The surface that the binder covered was a largely helical face of an antitoxin VbhA domain-containing protein from Pseudomonas, where a hydrophobic patch lay beside a run of glutamates and histidines. The binder was an antibody Fv. All structures and outcomes described here were computed, and none was measured.

Target sequence: MRVLSPHITIDQALEALEHPGSRDIDDSLANGLLVRLFTAGDITVEEFHHYSARLLKISRKRKELS

Starting design: VH: EVQLVESGGGLVQPGGSLRLSCAASGYTISSHLVNWVRQAPGKGLEWVGWIYAKYDDTTYAADFKRRFTFSLDTSKSTAYLQMNSLRAEDTAVYYCAKESSVKNRPTGYFDVWGQGTLVTVSS VL: DIQMTQSPSSLSASVGDRVTITCSASQDIYNILNWYQQKPGKAPKVLIYFANRLESGVPSRFSGSGSGTDFTLTISSLQPEDFATYYCQQFYSPLTTFGQGTKVEIK

In silico complex, binder last:
């Protein structure tokens, strides 16, 4: 069994947040994933900022709609 | 060696506009975030935002979103900060800065800064 | 936005003193915090990254500690070249922010 790339894992986590059944804790889990991958060196600082900005936009949109 | 050089600062009246330049050498500017940081005389550091060409990404601190615009000309290895509707409180030294980025190694501090360019907004 | 509050805003100290500067975040930022030193007329220079990692070439008298919301920069024995202003910076958020600064002055 092959390990998914960090980018695929992040994309899946971010897409899951846009699902109607997503929960507020899922934002925290997505944040934790980004931090773990970044601190492990699996993504660059540029990628960390890019994904973190995407997460922030998704989180703001979810709060507006809830 | 990696260098950043800001230019374009000067004296401008309130309500005016000014474009700052950040010329990069020694690395590929489009592969890294270009951060802008300002410092009013005698005051602390204030992050303005960043531009990242790879994803056509910009992020601005809330106070600057409507008045400041980043752009990048990769053929000139130069980032730009367009400032509009300037106010006296925009008087500051403006820096551009590169984040440290080392493959497979977590970094993320600003490792290379320009010398800064002074913007003075005064009647 | 994540607010970073430094304490004290300024202090006076003598060469050889132990100096402690604190930085508090308005929310959990894990260990994603940097410390910079800035001398007048110069751009800032990083000392510590990821809360407690010493940058290459920085003297070992500088150390950092903390995680979550409360962070400390320590200078174990202040030297003449250490009189400067110190800033913390969180970069956990894409909206990175600096603390307001701590000016360390000669007594």
């Amino acid at each position: 069994m092959r390990v998914l790339s960090p980018h695929i894992t992040i994309d899946q986590a971010l897409e899951a947040l846009e699902h109607p059944g997503s929960r507020d804790i899922d934002d925290s889990l997505a944040n934790g994933l980004l931090v773990r991958l970044f601190t492990a060196g699996d993504i660059t600082v540029e990628e960390f900022h890019h994904y973190s900005a995407r997460l922030l936009k998704i989180s703001r949109k979810r709060k507006e709609l809830s | 060696e990696v260098q950043l050089v800001e230019s374009g600062g000067g004296l401008v009246q309130p309500g005016g506009s000014l474009r700052l330049s950040c010329a990069a050498s020694g690395y590929t500017i489009s592969s890294h975030l270009v951060n802008w940081v300002r410092q009013a005389p005698g005051k602390g550091l204030e992050w303005v935002g960043w531009i990242y060409a790879k994803y056509d990404d910009t992020t601005y601190a809330a106070d600057f979103k409507r008045r400041f615009t980043f752009s990048l000309d990769t053929s000139k290895s130069t980032a730009y900060l367009q400032m509009n509707s300037l106010r006296a409180e925009d008087t500051a030294v403006y820096y551009c800065a590169k984040e440290s980025s080392v493959k497979n190694r977590p970094t993320g501090y600003f490792d290379v800064w320009g010398q800064g360019t002074l913007v003075t907004v005064s009647s | 936005d994540i607010q970073m509050t430094q304490s004290p805003s300024s202090l006076s100290a003598s060469v050889g003193d132990r100096v402690t500067i604190t930085c508090s975040a308005s929310q959990d930022i894990y260990n994603i915090l940097n410390w910079y030193q800035q001398k007048p007329g110069k751009a800032p220079k990083v000392l510590i990254y990821f809360a407690n990692r010493l940058e290459s070439g920085v003297p070992s008298r500088f150390s950092g500690s903390g995680s979550g919301t409360d962070f400390t920069l320590t200078i174990s024995s202040l030297q003449p070249e250490d009189f400067a202003t110190y800033y913390c910076q969180q970069f956990y958020s894409p909206l990175t922010t600096f603390g307001q600064g701590t000016k360390v002055e000669i007594k």

Heavy- and light-chain residues carry the prefixes H: and L:, and target residues carry none. Numbering is sequential along each chain and follows no antibody scheme. At the start, the heavy chain mainly faced Glu46, His49 and His50, while the light chain spread over Val35, Phe38 and the helix as far as Leu56. Each round mutated the best design so far, called the parent, and was compared with it.

Round 1 introduced H:A53G and H:Y55K in CDR-H2 and was predicted to be severely damaging. H:Tyr55 had rested against His50, whereas H:Ala53 had made no lasting contact. The variant could not be placed reliably on the target. Trading a ring for a flexible charged chain while loosening the backbone may have unsettled the loop. The starting design remained the parent.

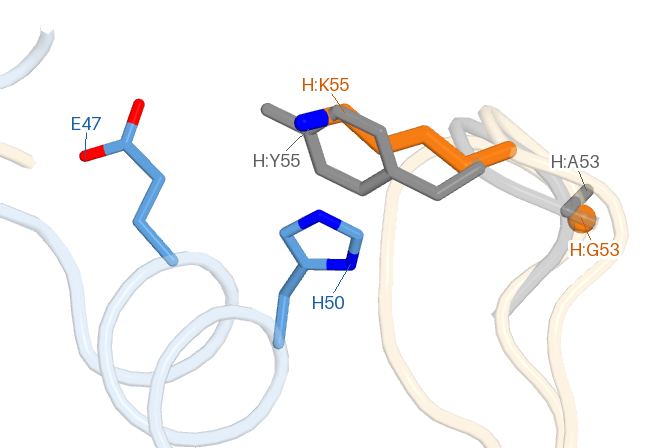
H:Y55K and H:A53G near Glu47 and His50, with old side chains in gray, new ones in orange and target residues in blue. Only one of the repeated predictions is pictured each time, with dashes for its possible hydrogen bonds; the text goes by what most predictions agree on, which may be fewer bonds.

Round 2 combined H:R105N with L:T96Y and was superior by the score. In CDR-L3, L:Thr96 had made no steady contact, but the longer tyrosine both packed against His49 and hydrogen-bonded to it, a natural pairing for a polar aromatic ring. In CDR-H3, H:Asn105 gave up the arginine's faint touch on Gly41. Elsewhere H:Pro106 gained Gly41 and L:Ile32 gained Phe38, while L:Leu95 left Leu56. The tyrosine was the likelier source of the improvement, although it was not tested alone. Both mutations were carried forward.

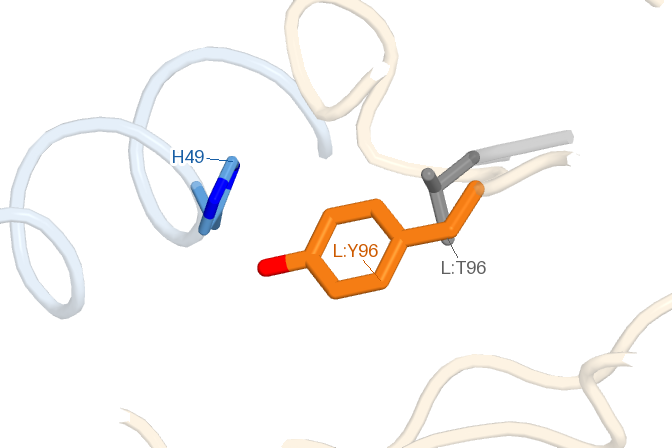
L:T96Y beside His49.

In round 3, H:G108Y with L:Y30S was computed to be strongly unfavorable. H:Gly108 of CDR-H3 had only grazed Val45, and the tyrosine packed on both Val45 and His49. However, the serine in CDR-L1 lost the contact with Val35, L:Tyr92 stopped packing on Asn31, and H:Glu99 came close to the like charge of Glu46. The added ring may have shifted its neighbors at a cost greater than its contacts repaid. The pair was discarded.

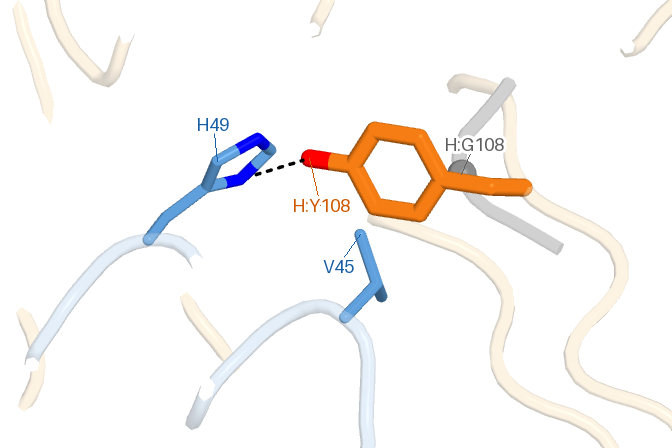
H:G108Y with Val45 and His49.

The mutations of round 4, H:T107I and H:G108Q, were predicted to be very harmful. H:Thr107 had lightly brushed Phe38 and Val45, next to the glycine. Enlarging both left no dependable model of the complex, suggesting that light contact here did not mean spare room. Neither was kept.

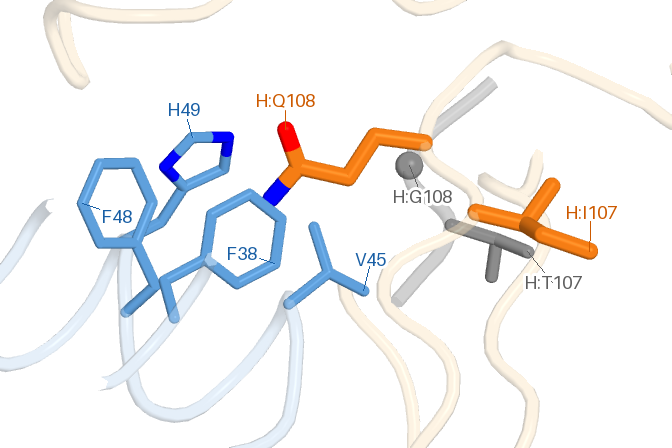
H:T107I and H:G108Q near Phe38, Val45, Phe48 and His49.

Round 5 tested L:Y92W and L:S93G in CDR-L3, and the result was inferior by the score. Tryptophan retained the packing on Asn31 and Val35 and reached Phe48, but lost the tyrosine's hydrogen bond to Asn31. L:Ile32 also slipped off Val35. Glycine, like serine, hardly touched His49. The missing hydrogen bond or a looser backbone could have outweighed the extra hydrophobic contact, and the parent stood.

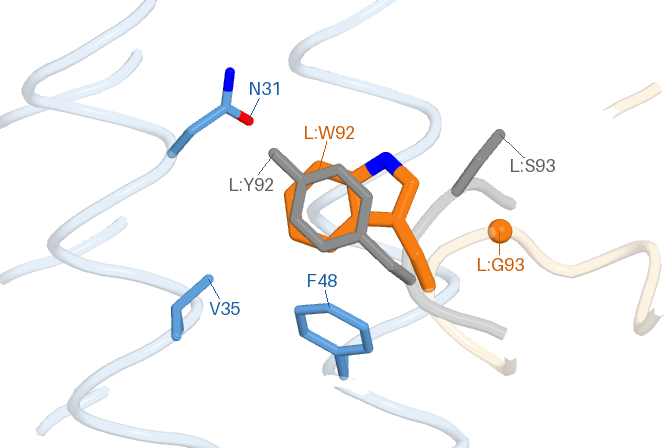
L:Y92W and L:S93G with Asn31, Val35 and Phe48.

For round 6, H:K54D and H:E99W were computed to be unfavorable and were not retained. The aspartate lost the lysine's marginal contact with Glu47 and put a negative charge near an acidic stretch. In CDR-H3, H:Glu99 had packed on Val45 and hydrogen-bonded to His49, whereas tryptophan simply packed on both. L:Ile32 lost Phe38 and Phe48, so the bulky indole may have disturbed the fit across the two chains.

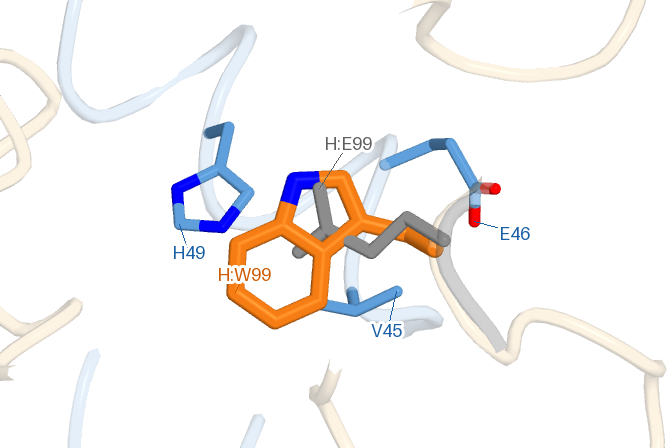
H:E99W beside Val45, Glu46 and His49.

Round 7 paired H:D57A with H:T107F, a combination predicted to be highly damaging. Alanine could not supply the hydrogen bond from H:Asp57 of CDR-H2 to His50, and phenylalanine put a large ring where threonine had skimmed Phe38 and Val45. No convincing binding mode emerged, leaving the two effects unresolved, and both mutations were dropped.

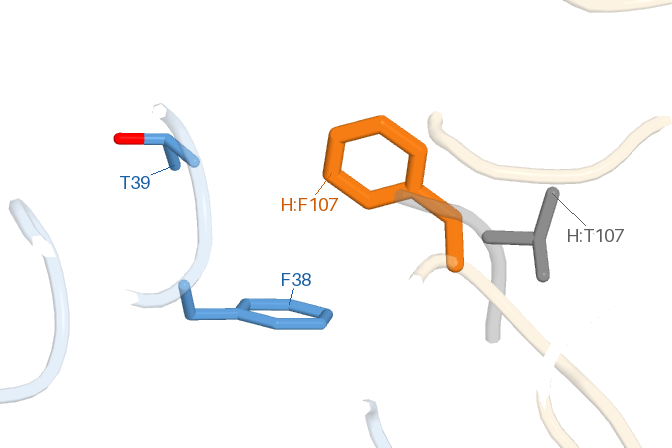
H:T107F near Phe38 and Thr39.

With H:G108R and L:Y92I, round 8 was far inferior by the score. Arginine added bulk and charge near the nonpolar Val45, while isoleucine lacked the hydroxyl with which L:Tyr92 had bonded to Asn31. Either could explain why the variant found no reliable placement. The parent was unchanged.

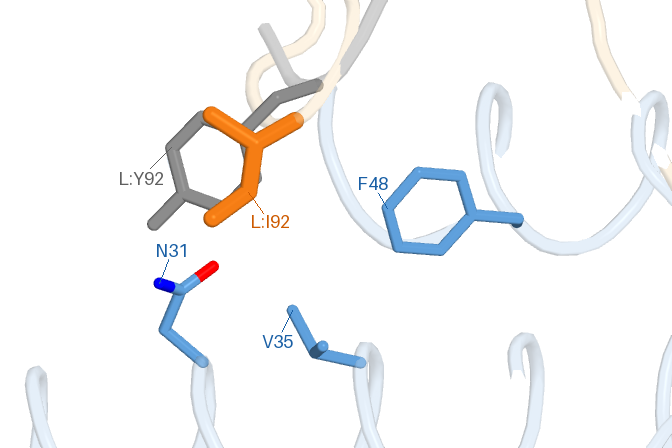
L:Y92I with Asn31, Val35 and Phe48.

In round 9, H:L33A and L:Y30R were predicted to be very harmful. H:Leu33 of CDR-H1 had lain against Glu46 and His49, and L:Tyr30 against Val35. Alanine probably left a gap, and arginine was a poor chemical match for valine, but the modelled complex was too uncertain to confirm either idea. The pair was set aside.

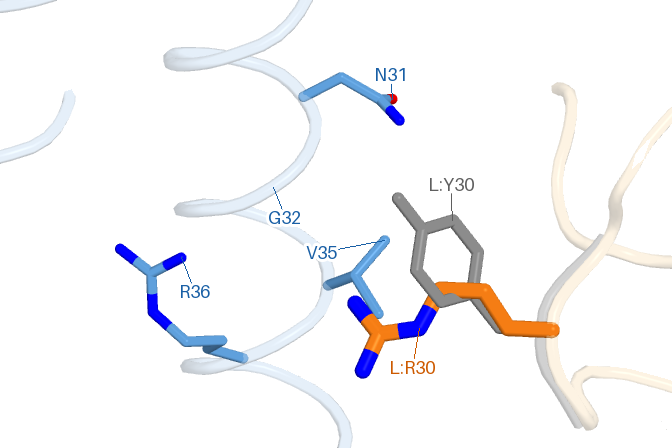
L:Y30R, with the variant laid onto the parent's pose, near Asn31, Gly32, Val35 and Arg36.

Round 10 brought L:F91P and L:Y92R, which were predicted to be tolerated, with no real change. Proline gave up the phenylalanine's packing on Phe38, Val45 and His49 but made a backbone hydrogen bond to His49. Arginine lost the tyrosine's packing yet preserved a hydrogen bond to Asn31. Polar contacts may thus have compensated for two missing rings. With nothing gained, the parent was retained.

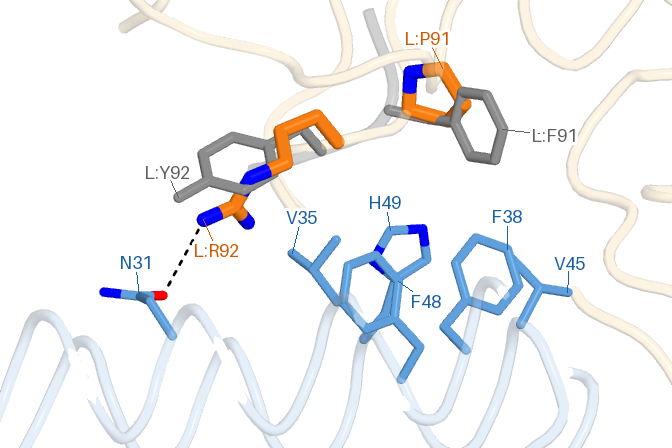
L:F91P and L:Y92R with Asn31, Val35, Phe38, Val45, Phe48 and His49.

Round 11 placed two leucines in CDR-H2, H:D57L and H:T59L, and was computed to be strongly unfavorable. H:Thr59 had had no stable contact, but H:Asp57 had hydrogen-bonded to His50. The rejected variant lacked a trustworthy pose. As in round 7, position 57 had become nonpolar, which suggested that His50 was better served by a polar partner.

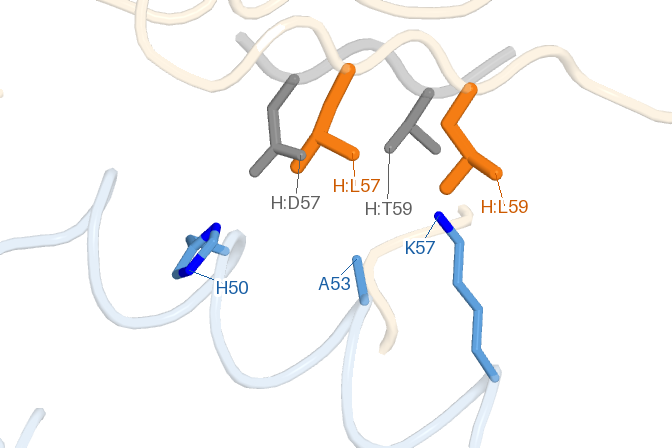
H:D57L and H:T59L near His50, Ala53 and Lys57.

H:Y55R and L:Y96A, in round 12, were predicted to be severely damaging. They removed one tyrosine from His50 and another from His49, where alanine could replace neither the packing nor the hydrogen bond. No credible complex was obtained, consistent with the histidines favoring aromatic neighbors. Both tyrosines stayed in the parent.

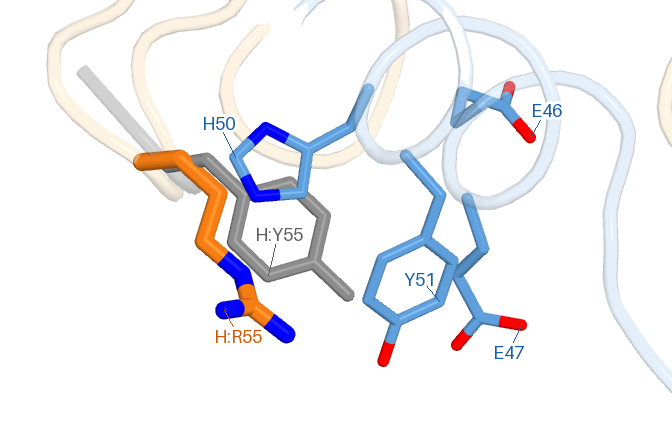
H:Y55R with Glu46, Glu47, His50 and Tyr51.

In round 13, H:Y52K and H:S101G were predicted to be harmless but no better. The lysine in CDR-H2 packed on Glu46 as tyrosine had and added a salt bridge, while the glycine in CDR-H3 lost the serine's hydrogen bond to the same glutamate. L:Arg53 gained a hydrogen bond to the Thr39 backbone, but H:Trp50 left His49, H:Tyr55 left His50 and H:Pro106 left Thr39. Gains and losses apparently balanced, and the pair was not adopted.

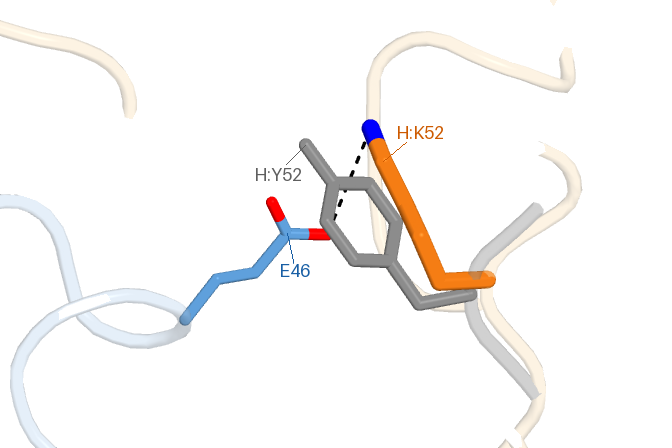
H:Y52K beside Glu46, with the parent laid onto the variant's pose.

Round 14, comprising H:G108M and L:F91V, was much inferior by the score and was discarded. Valine replaced the ring that had touched Phe38, Val45 and His49, and the Fv had no well-defined position on the target. Since that ring had been dispensable in round 10, crowding by methionine at the glycine site was a plausible cause.

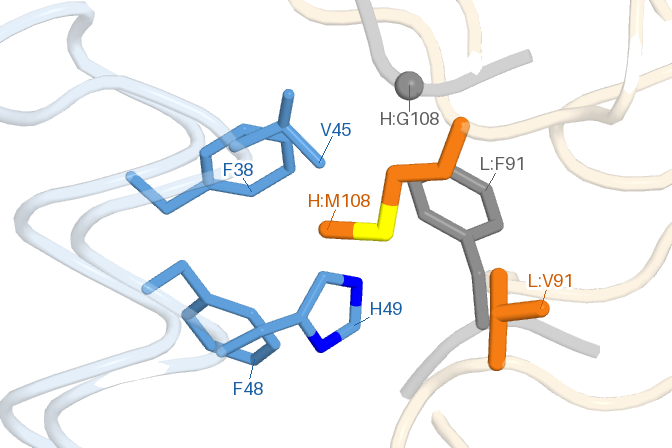
H:G108M and L:F91V near Phe38, Val45, Phe48 and His49.

For round 15, H:Y55F and H:G108D were computed to be highly unfavorable, and the parent stood. Phenylalanine kept the kind of ring that had packed on His50, lacking only the hydroxyl, whereas aspartate introduced a charge beside Val45. The binding mode was uncertain, but suspicion fell mainly on the more drastic glycine replacement.

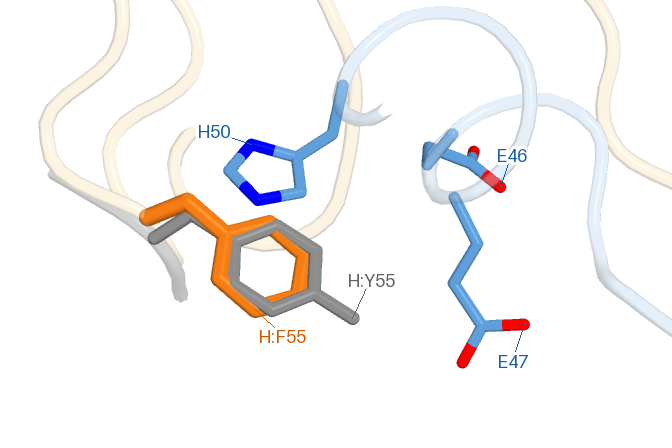
H:Y55F with Glu46, Glu47 and His50.

Round 16 joined H:E99P to L:I32F and was predicted to be advantageous. In CDR-L1, phenylalanine kept the isoleucine's contacts with Val35, Phe38 and Phe48 and extended to Thr39, a broad ring suiting this hydrophobic patch. Proline lost the glutamate's hydrogen bond to His49 but packed on Glu46 as well as Val45, and it removed a negative charge from the vicinity of Glu46. H:His32, H:Trp50 and H:Tyr52 gained packing on Glu46, Ala53 and His50, respectively, while H:Pro106, L:Tyr30 and L:Tyr92 lost packing on Gly41, Val35 and Asn31. The credit could not be divided, and both mutations entered the new parent.

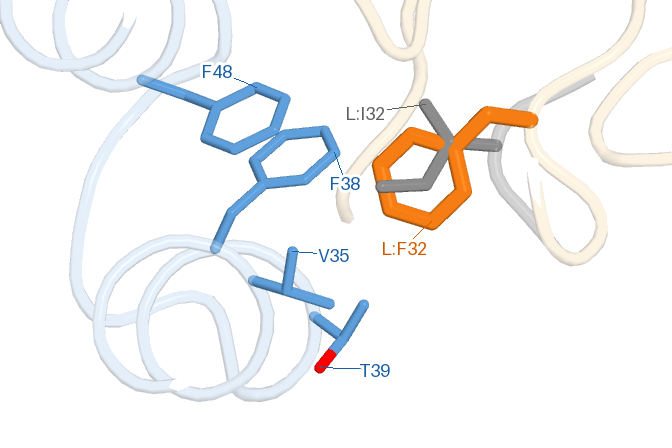
L:I32F with Val35, Phe38, Thr39 and Phe48.

In round 17, L:F32S and L:F91Y were predicted to be very harmful. L:Tyr91 preserved the phenylalanine's packing on Phe38 and His49 and its backbone hydrogen bond to His49. L:Ser32, by contrast, abandoned the hydrophobic patch except for a slight touch on Phe38, and a salt bridge from H:Lys54 to Glu47 also disappeared. New contacts from L:Phe50 to Thr39 and L:Tyr92 to Val35 evidently did not compensate. The small, polar serine was the likelier cause, and neither mutation was kept.

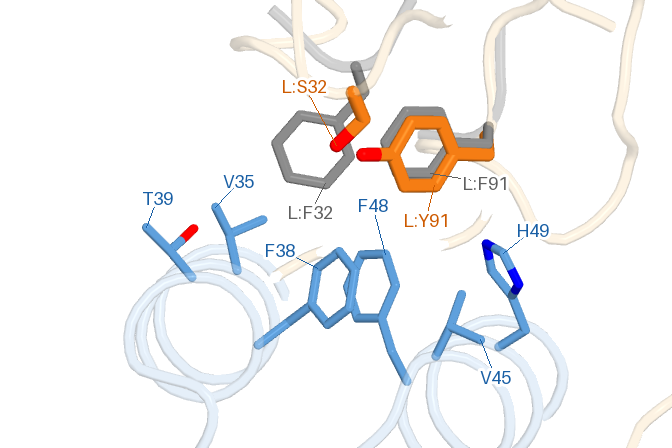
L:F32S and L:F91Y with Val35, Phe38, Thr39, Val45, Phe48 and His49.

Round 18 combined H:G108L with L:P94I and was computed to be strongly unfavorable. L:Pro94 of CDR-L3 had nestled against His49, Ser52, Ala53 and Leu56. Isoleucine removed its backbone constraint, while leucine added bulk near Val45. The variant could not be modelled on the target with confidence and was rejected.

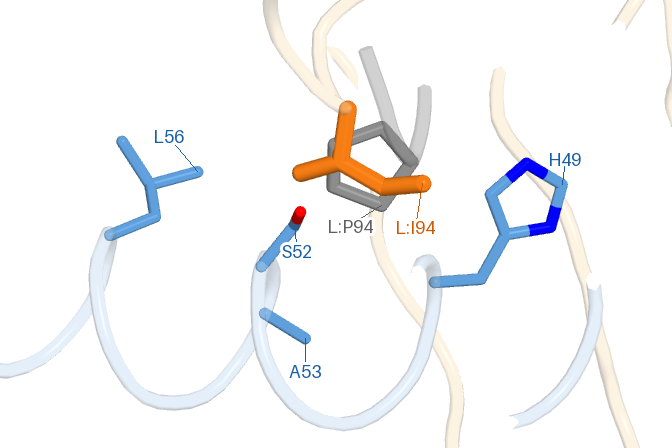
L:P94I near His49, Ser52, Ala53 and Leu56.

The best design was therefore that of round 16, carrying H:E99P, H:R105N, L:I32F and L:T96Y. It was far superior to the starting design by the score, although its interface was predicted with only moderate confidence.

Final design: VH: EVQLVESGGGLVQPGGSLRLSCAASGYTISSHLVNWVRQAPGKGLEWVGWIYAKYDDTTYAADFKRRFTFSLDTSKSTAYLQMNSLRAEDTAVYYCAKPSSVKNNPTGYFDVWGQGTLVTVSS VL: DIQMTQSPSSLSASVGDRVTITCSASQDIYNFLNWYQQKPGKAPKVLIYFANRLESGVPSRFSGSGSGTDFTLTISSLQPEDFATYYCQQFYSPLYTFGQGTKVEIK

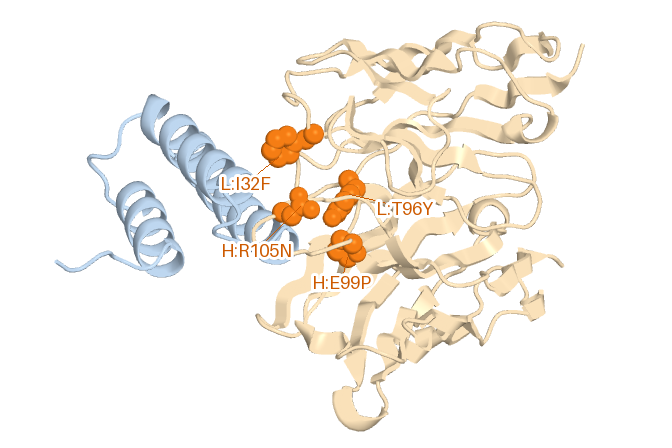
The whole final complex, with the target in pale blue, the binder in pale orange and the side chains that differ from the start as orange spheres.

Taken together, the predictions favored a large hydrophobic side chain at L:32, covering Val35, Phe38, Thr39 and Phe48, and a tyrosine at L:96 to pack on and hydrogen-bond to His49. They favored a compact, uncharged residue at H:99 beside Val45 and Glu46, with polar partners for the target's polar groups: H:His32 and H:Ser101 for Glu46, H:Lys54 for Glu47, H:Asp57 for His50, and a hydrogen-bonding residue at L:92 for Asn31. H:Leu33, H:Trp50, H:Tyr55, H:Pro106 and L:Pro94 supplied supporting packing, while H:52 and L:91 accepted some change.

The clearest thing to avoid was a side chain at H:108, since every replacement of that glycine fared far worse. The predictions also disfavored bulk at H:99 or H:107, nonpolar residues at H:57, a small polar residue at L:32 and added negative charge near Glu46 and Glu47. Because all mutations came in pairs, these preferences remained inferences about individual positions.